# A minibinder against acyl-CoA thioesterase

The binder covered a surface of acyl-CoA thioesterase made of an exposed β-strand, a neighbouring helix and the loops around them.

Target sequence: MSFQVEIPVRFADVDAAGIVYYPRLLHICHQAFEELYQQRGPVPYHQWCQEARLGFPTRRLEADFQAPVQHAGPVTVEVTTSQLGNSSVCFHFVGRQNSLEDDTPRKCFSVCAWKVCVDIDQFEATPIPDDVRAVLQSIEVPS

Starting binder, 63 residues: MVDFFKAMEEALEKNKPKDPKKPFRVKIYGPKPGHKEDIYFDEKEGKWRVKLKVEYTPLKENN

In silico complex, binder last:
């Protein structure tokens, strides 16, 4: 029902206090989005954009940062979708990291990104192609 | 086309929360499809740029 990917935390991502600077966490979400395309899409996201001339820009994003992500272990990002429309979809990213002190994942962030499929040459909304729509449906949750 | 995530990272670096260890929420509003006025080519940098609105709000630790 969901897609999960482990994203390593690199030393370059952390500040002097040993925590990941939060804009990098949004980039981690984009990496998870691209990994979804890599593993379940018709082609990798970059190739899809170049060949189909389509893209998924984010129109609106809301992110809650609940706990710091540390330079410890990888972040596991769970990806789901909701509100799948003709051209639009909401992506949900939930990032968890195991604490150094126990083996229980701690929820570190939750992101909702409203994306619209566009013709990248005209920057106009266009229907989500059926092959991509099937991928988005495969991880859709009732909401 | 525009590197939206790179533009978001740059915008967020300018709008830092006071204490990033405490819970907080970020809202980002990107360009609307069909409205090209928020997208432009920066000829000096050789790249596309986008205008973003970024808002952040502290969240209460008890919630």
């Amino acid at each position: 029902m969901s897609f999960q990917v482990e994203i390593p935390v690199r030393f370059a991502d952390v500040d002097a206090a040993g925590i990941v600077y939060y804009p990098r966490l949004l980039h981690i979400c984009h990496q998870a989005f691209e990994e979804l395309y890599q593993q379940r899409g018709p082609v990798p996201y970059h190739q899809w954009c170049q060949e189909a001339r389509l893209g998924f820009p984010t129109r609106r994003l809301e992110a809650d940062f609940q706990a710091p992500v540390q330079h410890a272990g990888p972040v596991t990002v769970e990806v789901t979708t909701s509100q799948l429309g003709n051209s639009s979809v909401c992506f949900h990213f939930v990032g968890r990291q195991n604490s150094l002190e126990d083996d229980t994942p701690r929820k570190c962030f939750s992101v909702c990104a409203w994306k619209v499929c566009v013709d990248i040459d005209q920057f106009e909304a266009t229907p989500i192609p059926d092959d991509v729509r099937a991928v988005l449906q495969s991880i859709e949750v009732p909401s | 086309m525009v590197d939206f995530f790179k533009a978001m990272e740059e915008a967020l670096e300018k709008n830092k929360p006071k204490d990033p260890k405490k819970p907080f929420r970020v809202k980002i509003y990107g360009p609307k499809p069909g409205h090209k006025e928020d997208i432009y080519f920066d000829e000096k940098e050789g790249k596309w740029r986008v205008k973003l609105k970024v808002e952040y709000t502290p969240l209460k630790e008890n919630n």

All structures and outcomes here were computed, and none was checked by experiment.

At the outset, the binder's first strand paired with the target strand through backbone hydrogen bonds to Leu61, Ala63 and Phe65. Its first helix lay against target Tyr21 to Arg24 and His30, while the loop after its first strand reached target Phe123. Each design was made from the best sequence so far, called the template, and compared with it.

## Design 1: Gly30→Leu

Gly30→Leu raised predicted affinity. The glycine, just past the binder's first strand, had offered only a backbone hydrogen bond to target Arg59. Leucine kept that bond and packed against target Thr58 and Arg59, probably covering nonpolar parts of their side chains that glycine had left exposed. This design became the template.

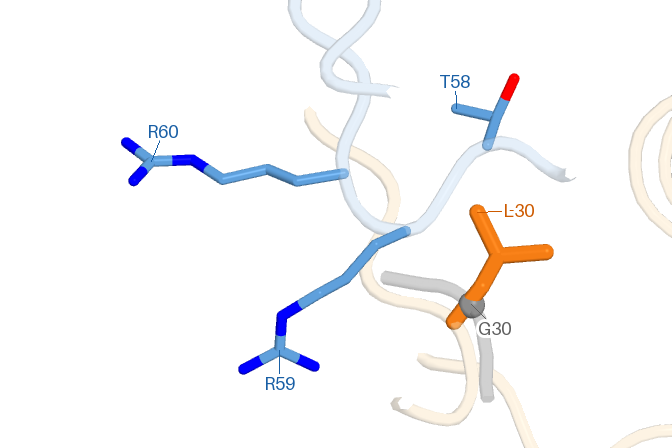
Gly30→Leu beside target Thr58, Arg59 and Arg60, with the old residue in gray, the new in orange and the target's residues in blue. Dashes in these pictures mark polar contacts in a single prediction; the text counts only contacts that most of the models share.

## Design 2: Ile28→Thr/Leu30→Ile

With Ile28→Thr/Leu30→Ile, predicted affinity fell sharply. In the binder's strand, the smaller, more polar threonine kept the backbone bond to target Leu61 but no longer packed against it. Ile30, branched close to its backbone, still touched target Arg59 but lost the hydrogen bond to it and the contact with Thr58. Either substitution could have been costly, and neither was kept.

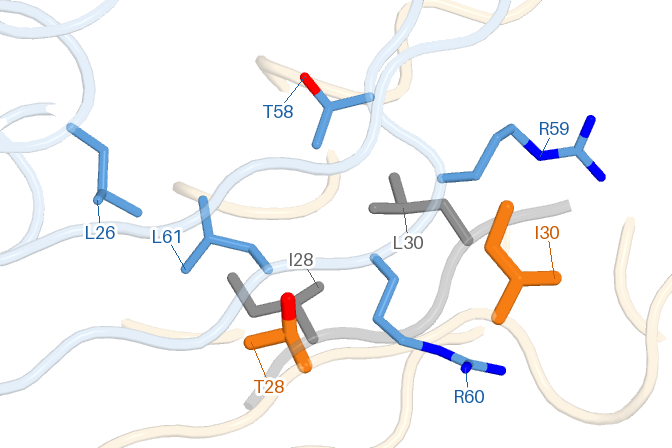
Ile28→Thr/Leu30→Ile with target Leu26 and Thr58 to Leu61.

## Design 3: Leu30→Lys

Predicted affinity fell with Leu30→Lys. Lysine only grazed target Arg59, giving up leucine's packing and backbone bond, and the adjoining binder loop lost contacts with target Val116 and Phe123. A positive charge was probably ill suited to a site beside target Arg59 and Arg60. The template retained leucine.

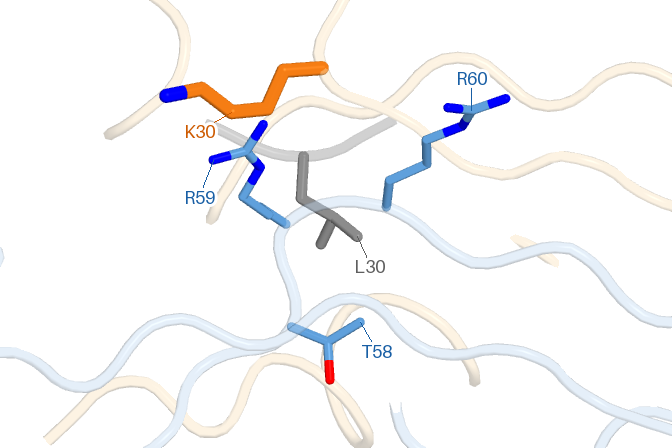
Leu30→Lys near target Thr58, Arg59 and Arg60.

## Design 4: Lys16→Pro

The substitution Lys16→Pro brought a rise in predicted affinity. In the loop after the binder's helix, lysine had rested on target Tyr21, whereas proline only brushed Tyr22. The gains lay elsewhere: binder Pro20 met target Tyr22, binder Val26 packed against target Ala63, and binder Lys21 formed a salt bridge with target Asp15. Proline restricts the backbone and may have settled the loop into a useful shape. It was carried forward.

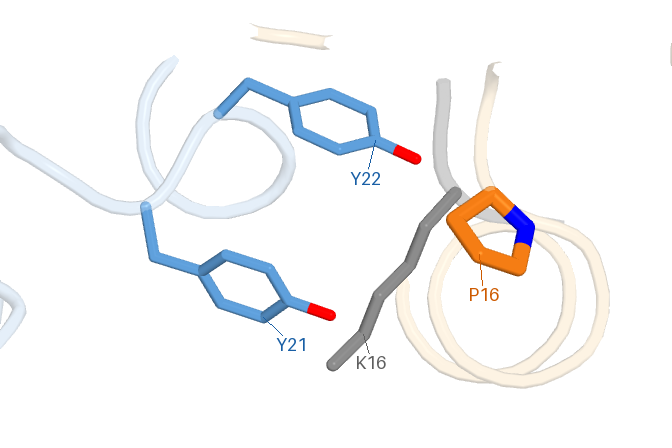
Lys16→Pro beside target Tyr21 and Tyr22.

## Design 5: Glu13→Lys

Glu13→Lys left predicted affinity about level. Either side chain at this helix position lay against target Tyr21, plausibly through its methylene groups. The bridge from binder Lys21 to target Asp15 disappeared, suggesting that it had contributed little. The template stood.

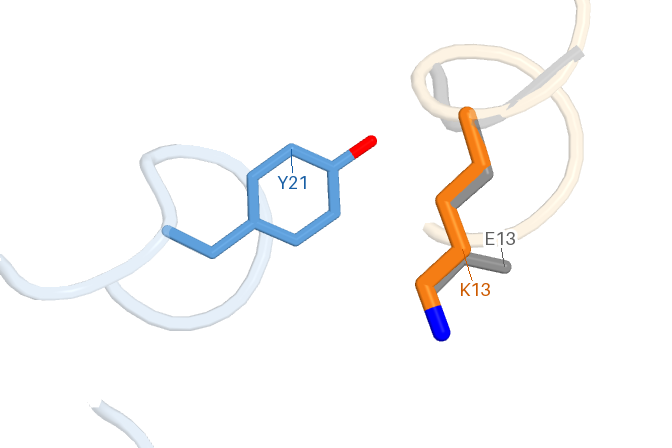
Glu13→Lys next to target Tyr21.

## Design 6: Phe5→Leu/Pro17→Ala

Under Phe5→Leu/Pro17→Ala, predicted affinity rose. In the binder's helix, Leu5 preserved phenylalanine's contacts with target Leu26 and His30 and added His27. In the loop, Ala17 still packed against target Tyr22 and also hydrogen-bonded to it through the backbone, perhaps using the amide hydrogen that proline lacks.

Binder Tyr56 reached target Tyr22 as well, and binder Glu13 formed a salt bridge with target Arg24. Binder Leu12 lost its backbone bond to Tyr22, and binder Lys21 its bridge to Asp15. The substitutions could not be credited separately, and both entered the template.

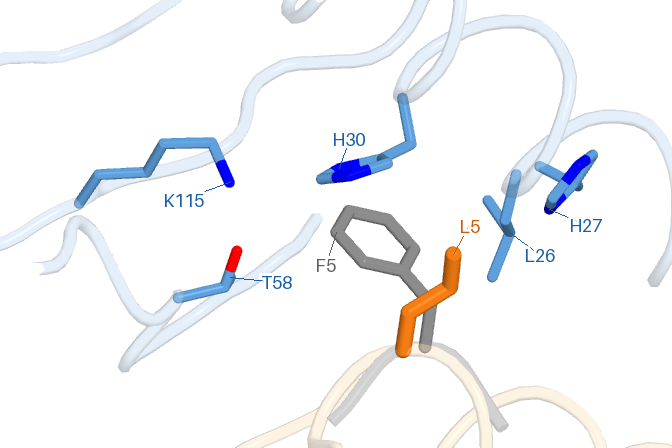
Phe5→Leu among target Leu26, His27, His30, Thr58 and Lys115.

## Design 7: Glu45→Thr

Glu45→Thr made no appreciable difference to predicted affinity. Neither residue at this binder loop position held a steady contact with the target, and the substitution was set aside.

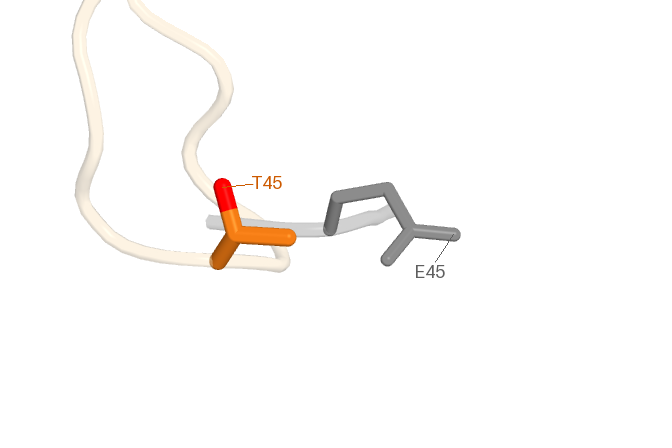
Glu45→Thr, with no target residue close enough to draw.

## Design 8: Glu13→Lys

When Glu13→Lys was repeated on the newer template, predicted affinity held steady. Glutamate had now both packed against target Tyr21 and paired with Arg24, while lysine merely skimmed Tyr21 and Pro23. The salt bridge thus seemed dispensable, as ion pairs competing with water often are. Glu13 remained.

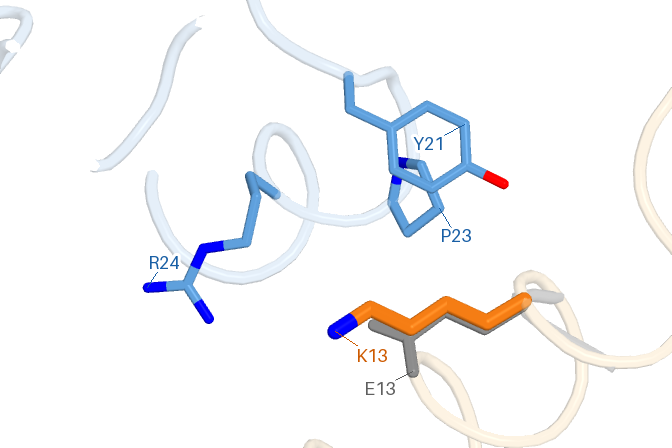
Glu13→Lys with target Tyr21, Pro23 and Arg24.

## Design 9: Lys18→Glu

Predicted affinity was essentially unchanged by Lys18→Glu. The charge reversal occurred at a binder loop position with no lasting target contact before or after, and it was not adopted.

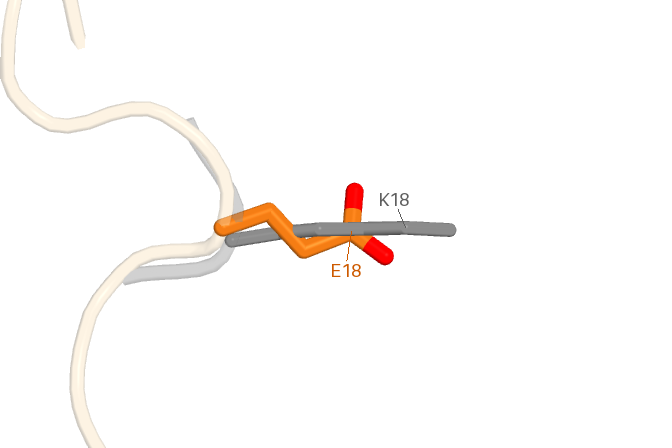
Lys18→Glu, with no target residue within drawing range.

## Design 10: Phe24→Gln

Phe24→Gln lowered predicted affinity. From the binder's first strand, phenylalanine had packed against target Tyr22 and Phe65. Glutamine preserved only the backbone bond to Phe65, and contacts of binder Glu13 and Arg25 also lapsed. A polar amide apparently could not replace a ring in this aromatic cluster, even with the strands still paired. The template kept Phe24.

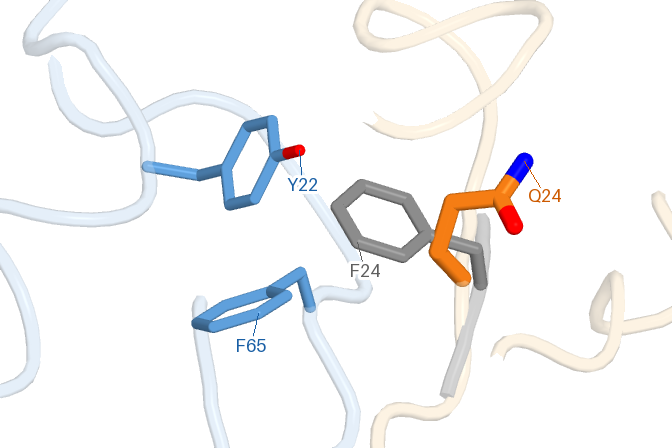
Phe24→Gln beside target Tyr22 and Phe65.

## Design 11: Glu13→Lys/Ile39→Ala

The pair Glu13→Lys/Ile39→Ala yielded much the same predicted affinity as the template. Lys13 again forfeited the bridge to target Arg24. On the binder's second strand, alanine still reached target Phe123, which gained a contact with binder Trp48 and lost one with binder Pro31. That rearrangement may have offset the smaller side chain. Neither substitution was retained.

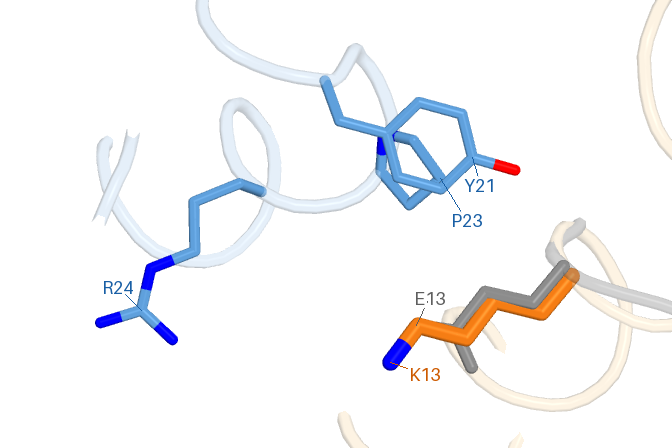
Glu13→Lys near target Tyr21, Pro23 and Arg24.

## Design 12: Lys60→Pro

After Lys60→Pro, predicted affinity stayed about where it had been. This loop position near the binder's C-terminus made no stable target contact with either side chain, and the template was left alone.

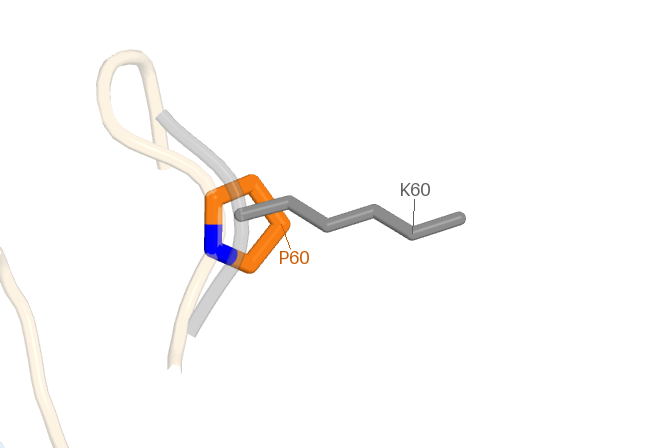
Lys60→Pro, with no target residue near enough to show.

## Design 13: Leu12→Phe/Pro31→Ile

Leu12→Phe/Pro31→Ile caused a steep fall in predicted affinity. On the binder's helix, Phe12 kept leucine's contacts with target Tyr22 and Pro23 and added Leu26. In the loop, Ile31 lost proline's hold on target Phe123, and binder Pro33 parted from target Ala125.

The larger ring may have shifted the helix, or removing proline may have loosened the loop. The missing Phe123 contact alone seemed an insufficient explanation, since design 11 had tolerated its loss. Both substitutions were dropped.

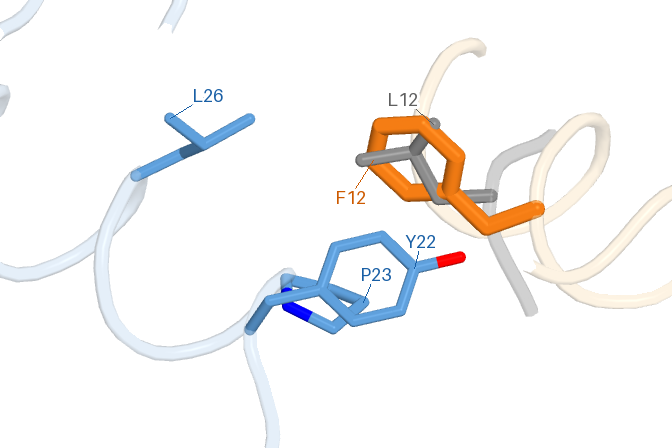
Leu12→Phe with target Tyr22, Pro23 and Leu26.

## Design 14: Lys21→Ala

Lys21→Ala had little effect on predicted affinity. This binder loop lysine had already lost its bridge to target Asp15 in the template, and alanine likewise found no steady partner. Lysine stayed.

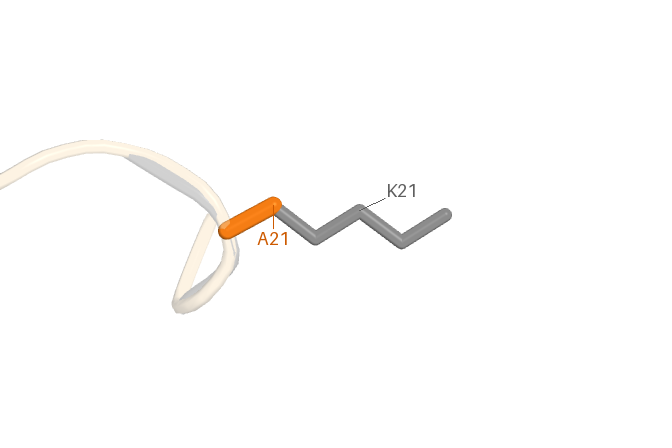
Lys21→Ala, with no target residue close enough to appear.

## Design 15: Ile39→Ala/Val54→Ile

Predicted affinity remained comparable with Ile39→Ala/Val54→Ile. Alanine again maintained contact with target Phe123, while position 54, on the binder's fourth strand, stayed out of the interface. Binder Glu9 and Glu13 both lost their bridges to target Arg24, further suggesting that these pairs mattered little. The template did not change.

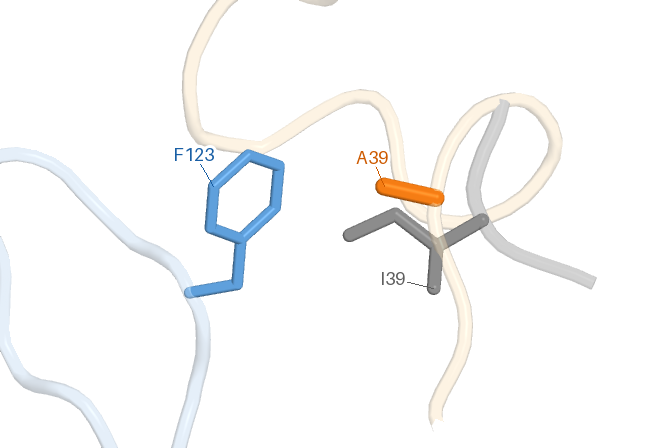
Ile39→Ala beside target Phe123.

## Design 16: Ala17→Arg/Leu30→Tyr

With Ala17→Arg/Leu30→Tyr, predicted affinity fell far below the template's. Arginine lost alanine's packing and backbone bond to target Tyr22 and made only glancing contact with Tyr21. Tyr30 preserved leucine's contacts with target Thr58 and Arg59 and added a hydrogen bond involving the backbone. Binder Leu5 and Met8 meanwhile separated from target Leu26 and Leu61, respectively. The local losses pointed toward arginine, although tyrosine's bulk could also have disturbed the fit. The design was discarded.

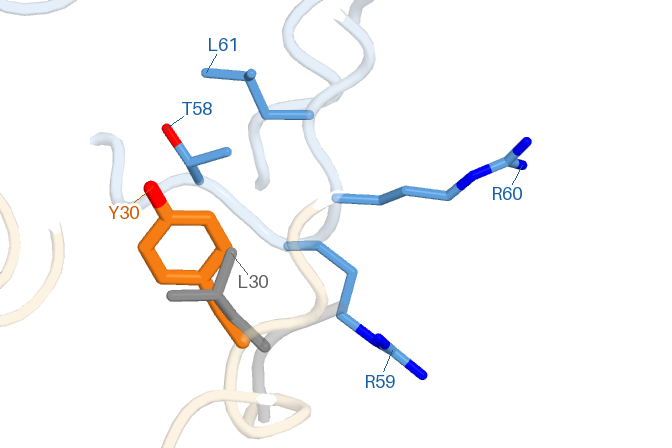
Leu30→Tyr alongside target Thr58 to Leu61.

## Design 17: Lys22→Arg

Lys22→Arg scarcely moved predicted affinity. Both positively charged side chains only brushed target Phe65 from the loop before the binder's first strand, and the template kept lysine.

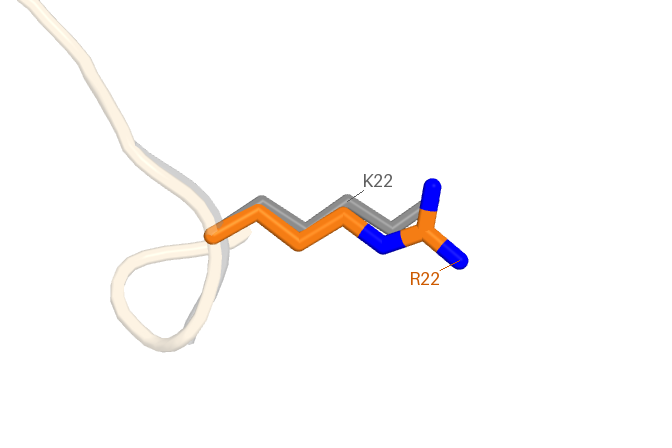
Lys22→Arg, with no target residue close enough to draw.

## Design 18: Gly34→Pro/Lys36→Pro

Gly34→Pro/Lys36→Pro led to a fall in predicted affinity. In this binder loop, Gly34 had hydrogen-bonded backbone to backbone with target Phe123, and Lys36 had packed against target Gln122 and bonded to its backbone. Neither proline held a contact, and binder Ile28 and Leu30 lost packing against target Leu61 and Thr58. Proline's constrained ring and missing amide hydrogen probably did not suit one or both positions. The pair was not kept.

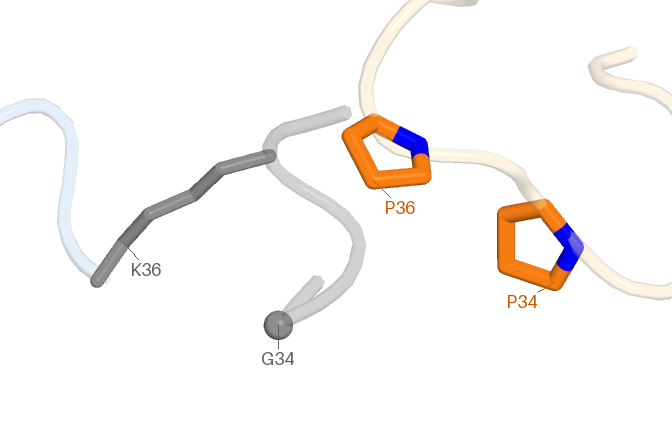
Gly34→Pro/Lys36→Pro, with the old binder laid onto the new pose and no target residue near enough to draw.

## The resulting binder

Design 6 was the best overall, carrying Phe5→Leu/Lys16→Pro/Pro17→Ala/Gly30→Leu. Its predicted affinity was far above that of the starting binder, and its interface was modelled with confidence.

Final sequence: MVDFLKAMEEALEKNPAKDPKKPFRVKIYLPKPGHKEDIYFDEKEGKWRVKLKVEYTPLKENN

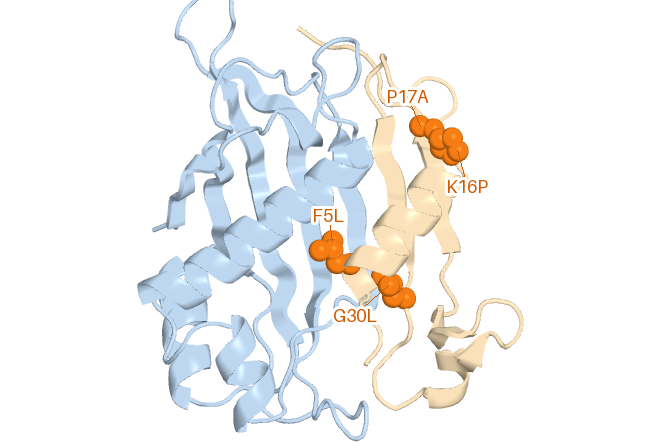
The whole final complex, with the target in pale blue, the binder in pale orange and the side chains that differ from the start as orange spheres.

## What the predictions favored

The predictions favored a binder strand paired with the target's exposed strand and supported by nonpolar side chains: aromatic Phe24 against target Tyr22 and Phe65, Val26 against Ala63 and Phe65, and Ile28 against Leu61. Just beyond it, binder position 30 did better with leucine than with glycine or lysine. Single substitutions supported the choices at 24 and 30 most directly.

On one side, binder Leu5 and Leu12 covered the target helix, and the favored loop near target Tyr22 carried proline at 16 and a small alanine at 17, although Leu5 and Ala17 were only introduced together. On the other, binder Pro31, Pro33, Gly34 and Lys36 fitted the target surface around Phe123.

The predictions disfavored polar glutamine at binder position 24 and positive lysine at 30. They also disfavored, as pairs, Thr28 with Ile30, Phe12 with Ile31, Arg17 with Tyr30, and prolines at 34 and 36. Altering peripheral charges or shortening binder Ile39 made little difference, so close nonpolar packing and intact backbone hydrogen bonds appeared to count for more than the salt bridges at the rim.